The target was major seminal plasma glycoprotein PSP-I from Sus scrofa.

Target sequence: LDYHACGGRLTDDYGTIFTYKGPKTECVWTLQVDPKYKLLVSIPTLNLTCGKEYVEILEGAPGSKSLGKFCEGLSILNRGSSGMTVKYKRDSGHPASPYEIIFLRDSQG

Starting nanobody, numbered sequentially rather than by an antibody scheme: QLQLVESGGGLVQAGGSLRLSCTASGFSFRMGWFRQGPGKEREFVASIIYYGDSANYADSVKGRFTISRDNAKNTLYLQMNSLKSEDTAVYYCAASLYPPRGGRRLSGGSAYWGKGTRVTVSS

Predicted starting complex, target first:
Amino acid sequence: LDYHACGGRLTDDYGTIFTYKGPKTECVWTLQVDPKYKLLVSIPTLNLTCGKEYVEILEGAPGSKSLGKFCEGLSILNRGSSGMTVKYKRDSGHPASPYEIIFLRDSQG
Amino acid sequence: QLQLVESGGGLVQAGGSLRLSCTASGFSFRMGWFRQGPGKEREFVASIIYYGDSANYADSVKGRFTISRDNAKNTLYLQMNSLKSEDTAVYYCAASLYPPRGGRRLSGGSAYWGKGTRVTVSS
């Protein structure tokens, strides 16, 4: 299940968020699975322009604890609640770098 | 860097059984087994995604081999029953951080590989 839009509510057991190529500079995806499970967010490779773009991963709903802001790295893995949030932000005028953000339901708690 | 270590290979008579294990150093979305027999190219054996009920098998092993994974231990298993001489090979563990794309098989390209464990099936 591939997602290319800027933000939205995602309820599949797993999927991939790809680079949004439109004009918006901030995208927010809310991820929700059955409350008895947890979510994982995995970014195998991240090569954004540090200082100009980042991905932020929250443990839960918008406003919850941030697990980190990432601009680059390998094998980034974050475990959160049954309802996690992923944000992408870029500076105005800076083109979006490619990204591929994977989410999946953890097999159990 | 995801590291994979296989174990459980050995010598076994035809009709016998072996269980292979592969311990990964961390998370992977997909894991699988490939094998390379003497003078042959590496071939797909079985794969499984993070949710254990999505297993896939090569036709030559269906009904005889069972793949499974223990996500808490990052460990992959291959139960091999009713072994035949044609199953003689070095068995390699493979893993990918990515969901499947364009097919059901674990693809080579960005996969991580173990060093292999040898299985010899004698007549």
């Amino acid at each position: 299940l591939d997602y290319h839009a800027c933000g939205g509510r995602l309820t599949d057991d797993y999927g991939t968020i790809f680079t949004y190529k439109g004009p918006k500079t901030e995208c927010v995806w809310t991820l929700q699975v059955d409350p008895k499970y947890k979510l994982l967010v995995s970014i195998p490779t991240l090569n954004l322009t540090c200082g100009k773009e980042y991905v932020e991963i929250l443990e839960g709903a918008p406003g919850s604890k941030s697990l980190g802001k990432f601009c680059e790295g390998l094998s980034i893995l974050n475990r959160g609640s049954s309802g996690m949030t992923v944000k992408y932000k870029r500076d105005s005028g800076h083109p979006a770098s490619p990204y591929e953000i994977i989410f999946l339901r953890d097999s159990q708690g | 860097q995801l590291q994979l270590v296989e174990s459980g290979g050995g010598l076994v008579q035809a009709g016998g059984s072996l269980r292979l294990s592969c311990t990964a150093s961390g998370f992977s979305f997909r894991m699988g087994w490939f094998r390379q027999g003497p003078g042959k190219e590496r071939e797909f054996v079985a794969s499984i995604i993070y949710y254990g009920d999505s297993a896939n098998y090569a036709d030559s092993v269906k009904g005889r081999f069972t793949i499974s994974r223990d996500n808490a231990k990052n460990t992959l298993y291959l139960q091999m029953n009713s072994l035949k001489s044609e199953d003689t090979a070095v068995y390699y563990c493979a893993a990918s951080l990515y969901p499947p794309r364009g097919g059901r098989r674990l693809s080579g390209g960005s996969a991580y590989w173990g060093k292999g464990t040898r299985v010899t099936v004698s007549s």

Every structure and effect on binding described here was computed, not measured.

The first candidate carried the binder mutations I49F, Y51Q, A55I and Y98R. Originally, Y51 lay against target R105 and hydrogen-bonded to the target backbone at D13 and R105, Y98 rested on target P44, E100 and I102, and I49 and A55 made no steady contact. Predicted affinity was essentially unchanged, and the starting design remained the parent sequence. F49 reached target Y14, Q51 preserved the tyrosine's contacts, R98 formed a salt bridge with target E100, and I55 stayed off the interface. Gains and losses may have cancelled.

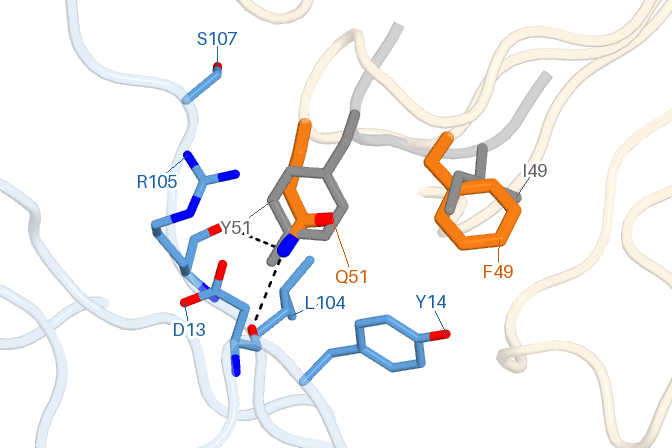
Y51Q and I49F near target D13, Y14, L104, R105 and S107, with old side chains gray, new ones orange and target residues blue. Dashes in these pictures mark polar contacts in a single prediction; the description keeps to bonds found in a majority of the models.

F27Q and Y50V replaced two aromatic residues. F27 had touched target L40, L77 and L104, while Y50 had lain against target L104, D106 and S107 and hydrogen-bonded to D106. The pair was predicted to destabilize the complex severely and was discarded. No reliable pose emerged. Less coverage of the target's leucines was a plausible cause, although the two mutations were not separated.

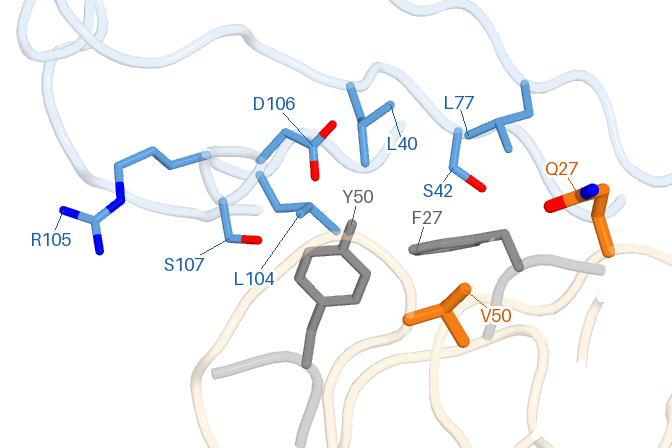
F27Q and Y50V with target L40, L77, L104, D106 and S107.

Y51Q and Y98R were next tested as a pair, replacing the tyrosines that met target D13 and R105 and target P44, E100 and I102, respectively. This candidate underperformed heavily in silico. R98 again bridged to target E100, but Q51 lacked the bond to the target R105 backbone, and binder F29 lost target I102. By implication, I49F, A55I or both had offset a penalty in the first candidate.

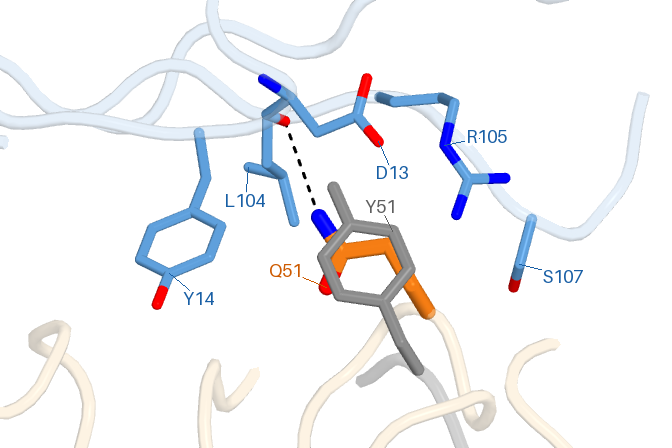
Y51Q beside target D13, Y14, L104, R105 and S107.

Another candidate combined Y98R, at the contact with target P44, E100 and I102, with G109A, at a glycine without a steady partner. It was far inferior by the score. R98 kept those contacts and added the salt bridge to target E100, A109 did not engage, and binder R101 lost its salt bridge to target D2. Since the preceding candidate shared Y98R, arginine was probably costly in this background despite its charge pairing.

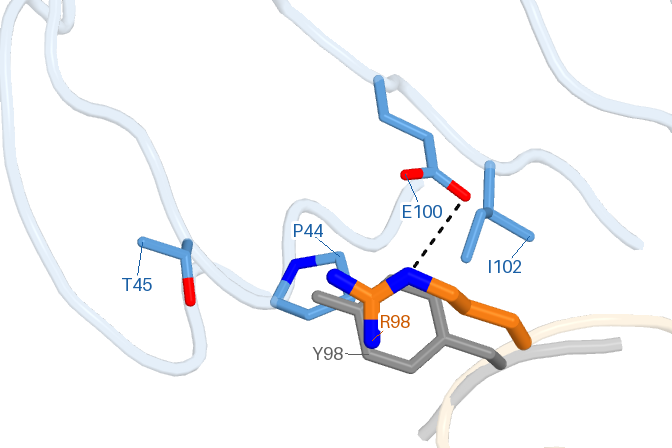
Y98R with target P44, T45, E100 and I102.

I49F was then introduced alone, replacing an isoleucine that had no lasting target contact. The model rated binding about as likely as before, and the parent sequence was retained. The ring only grazed target Y14, perhaps too lightly to matter.

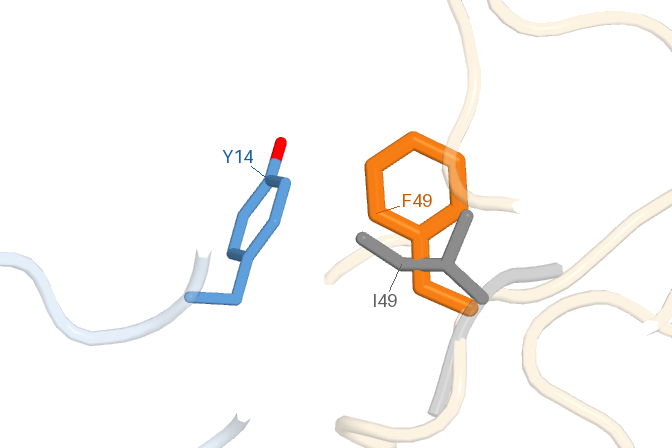
I49F next to target Y14.

The next candidate joined R30I and L97E to Y51Q and Y98R. R30 had no steady partner, L97 touched target P44, Y51 engaged target D13 and R105, and Y98 covered target P44, E100 and I102. Predicted affinity increased, and all four mutations entered the parent sequence. E97 stayed on target P44 and gained a hydrogen bond to target S75, R98 paired with target E100, and Q51 bonded to the target R105 backbone. I30 remained out of contact. Because Y51Q with Y98R had fared poorly, R30I, L97E or both made the difference, possibly through the new bond or by offsetting the positive charge added at position 98.

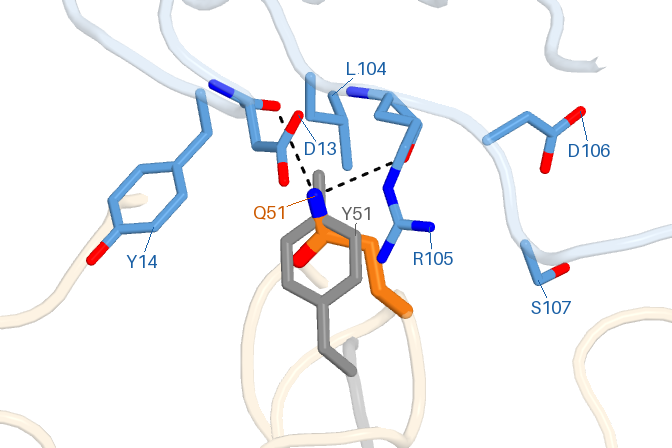
Y51Q among target D13, Y14, R105 and D106.

Y50H altered a residue that now lay on target L40, L104 and D106 and hydrogen-bonded to D106. The result was about level by the score and was not adopted. H50 retained both leucine contacts and the hydrogen bond, and added a backbone bond to target S107. A smaller polar ring could apparently do much of the tyrosine's work.

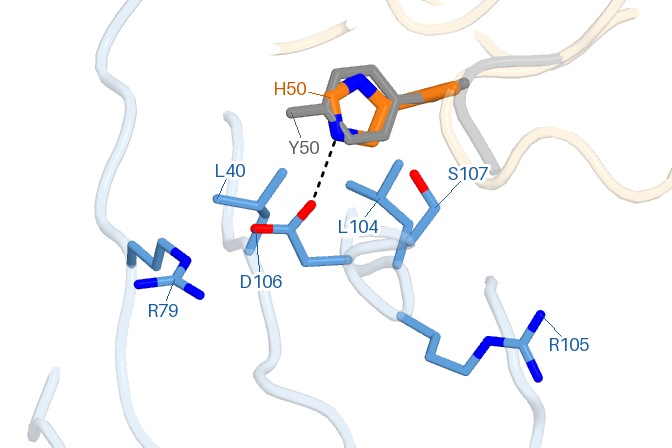
Y50H with target L40, R79, L104, D106 and S107.

I49F was tested again in the updated parent sequence, where I49 still lacked a steady contact. It was predicted to stabilize the complex and was carried forward. F49 now settled against target Y14, forming a contact between aromatic side chains. The contrast with the earlier neutral result suggested that the intervening mutations, perhaps the nearby Y51Q, had helped the ring to fit.

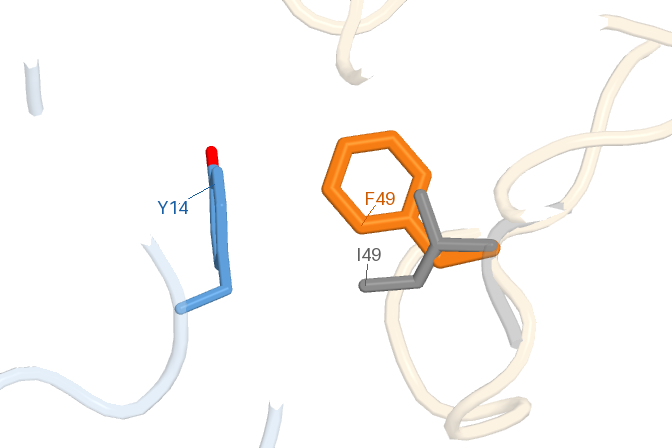
I49F and target Y14.

Q51Y restored the original tyrosine in place of a glutamine that touched target R105 and made a backbone hydrogen bond to target S107. By the model, this candidate was less likely to bind. Y51 contacted target Y14, R105 and S107, but the hydrogen bond disappeared, as did a salt bridge between binder D53 and target R105. The extra packing seemingly did not repay these polar losses.

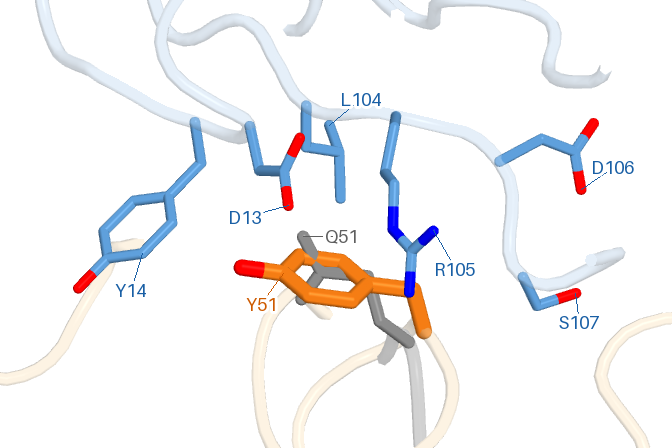
Q51Y alongside target D13, Y14, R105 and S107.

G102S and G109A replaced two glycines, neither in regular contact with the target. The candidate slightly outperformed the parent sequence in silico and replaced it. Neither new side chain engaged the target, although binder Y50 regained its packing against target D106. Replacing glycine can restrict backbone motion, but the contacts offered no clear explanation, and neither mutation could be credited alone.

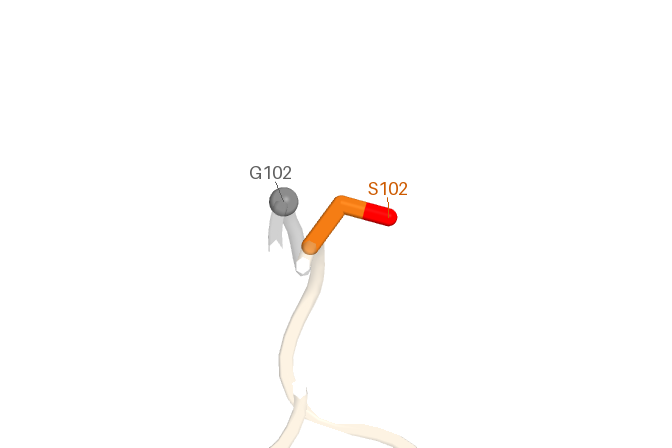
G102S, with no target residue close enough to be drawn.

E97F and R98N changed adjacent residues that both touched target P44. E97 also hydrogen-bonded to target S75, while R98 met target I102 and formed the salt bridge with target E100. Predicted affinity decreased. F97 kept only the contact with target P44, and N98 made just a hydrogen bond to target E100, whose salt bridge passed to binder R101. The missing bond to target S75 and the shorter reach at position 98 may both have contributed.

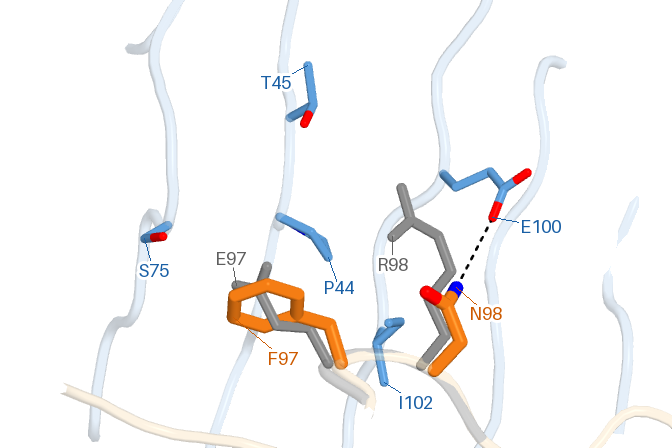
R98N and E97F with target P44, T45, S75, E100 and I102.

Q51S shortened a side chain that, in the current parent sequence, lay along target R105 and bonded to the target D13 backbone. The mutation proved inferior by the score. S51 gave up both contacts for packing and a backbone hydrogen bond at target S107, and binder E97 lost its bond to target S75. Serine was probably too short to substitute for glutamine.

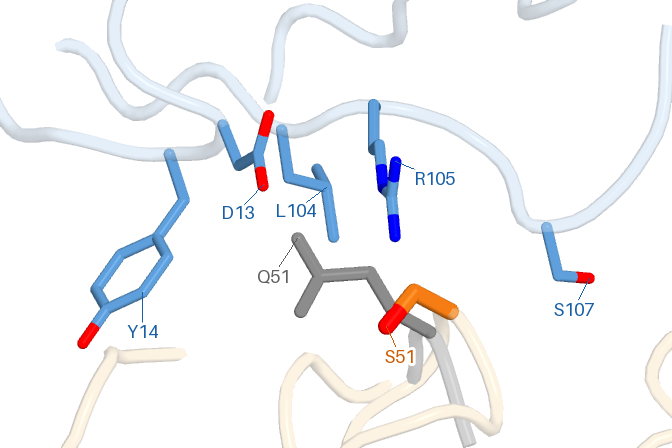
Q51S near target D13, R105 and S107.

I30S, Q51F, R98Y and S110D were made together. I30 and S110 had no steady contacts, whereas Q51 engaged target D13 and R105, and R98 engaged target P44, E100 and I102. In silico performance barely changed, so the parent sequence stood. F51 spread over target D13, Y14, L104 and R105, and Y98 touched the same residues as the arginine. Binder D53 lost its salt bridge to target R105, while binder R101 gained one to target E100. These exchanges may have balanced out.

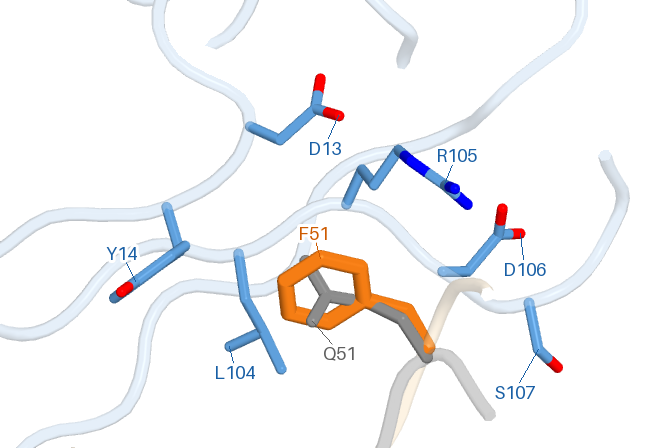
Q51F with target D13, Y14, L104 and R105.

Q51N removed one methylene from the glutamine that contacted target R105 and the target D13 backbone. It was predicted to destabilize the complex. N51 instead touched target L104 and made hydrogen bonds involving backbone atoms with target R105 and S107. Binder F27 lost target L104, and binder D53 sat near the like-charged target D13. As with serine, reach appeared to matter, since keeping the amide was not sufficient.

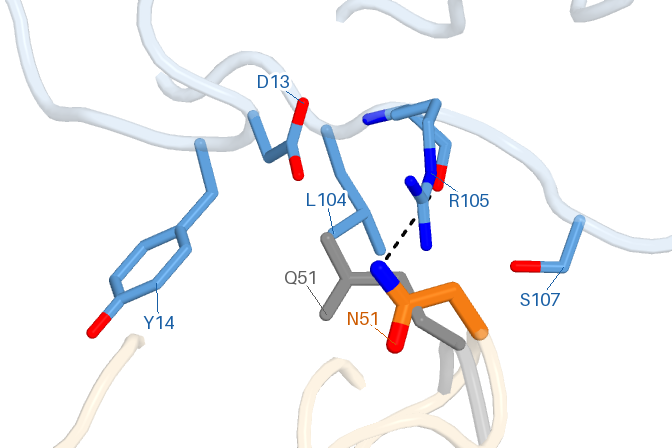
Q51N beside target D13, L104, R105 and S107.

A further candidate carried F49G, Q51F, R104S and S110Y. F49 had rested on target Y14, which binder R104 only brushed; Q51 had met target D13 and R105, and S110 had no steady partner. The model judged it far less likely to bind. G49, S104 and Y110 made no lasting contacts, F51 lay on target Y14 and R105, and binder D53 lost its salt bridge to target R105. Because Q51F had been tolerated in another combination, removal of the F49 ring was a likely contributor, though it was not isolated.

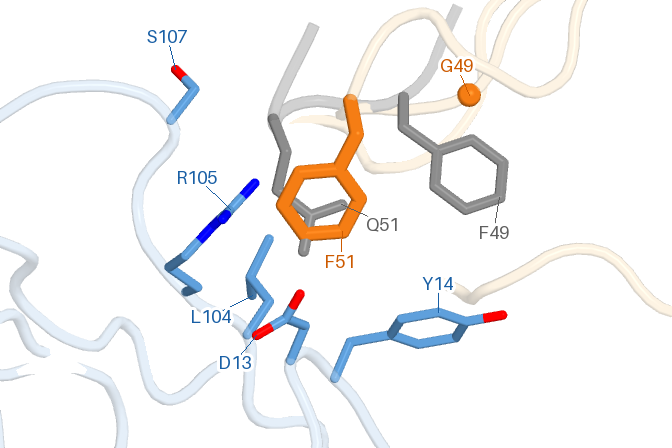
Q51F and F49G with target D13, Y14, L104, R105 and S107.

The best design overall carried R30I, I49F, Y51Q, L97E, Y98R, G102S and G109A. It was far superior to the starting nanobody by the score, and its interface was predicted with confidence.

Final sequence: QLQLVESGGGLVQAGGSLRLSCTASGFSFIMGWFRQGPGKEREFVASIFYQGDSANYADSVKGRFTISRDNAKNTLYLQMNSLKSEDTAVYYCAASERPPRSGRRLSGASAYWGKGTRVTVSS

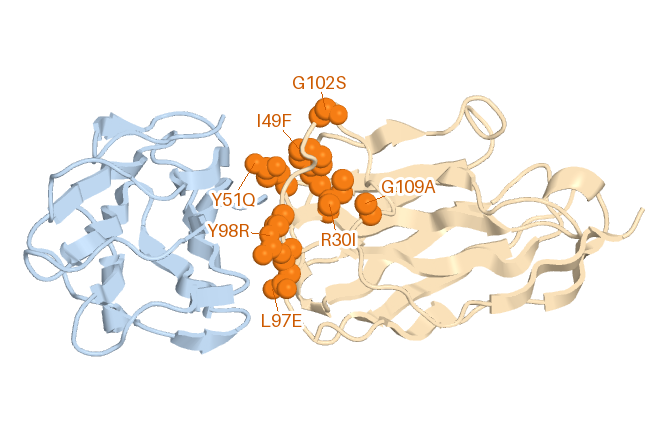
The final complex, with the target pale blue, the binder pale orange and side chains that differ from the start as orange spheres.

Overall, the predictions favored aromatic and nonpolar side chains over the target's strands: binder F27 on target S42, L77 and L104, binder F29 and P99 on target Y14 and I102, and binder F49 on target Y14. Binder position 50 suited a polar ring, tyrosine or histidine, covering target L40 and L104 beside D106. Among the polar contacts, the model preferred glutamine at binder position 51, long enough to span target R105 and the D13 backbone, accompanied by binder D53 pairing with target R105 and binder N71 bonding to target S107. Binder E97 and R98 were favored together, facing target S75 and E100, although tyrosine at 98 was tolerated in one combination. The predictions argued against removing the rings at 27 and 50 together, swapping Q51 alone for serine, asparagine or tyrosine, and probably removing F49. They also disfavored introducing R98 without supporting mutations, such as R30I with L97E.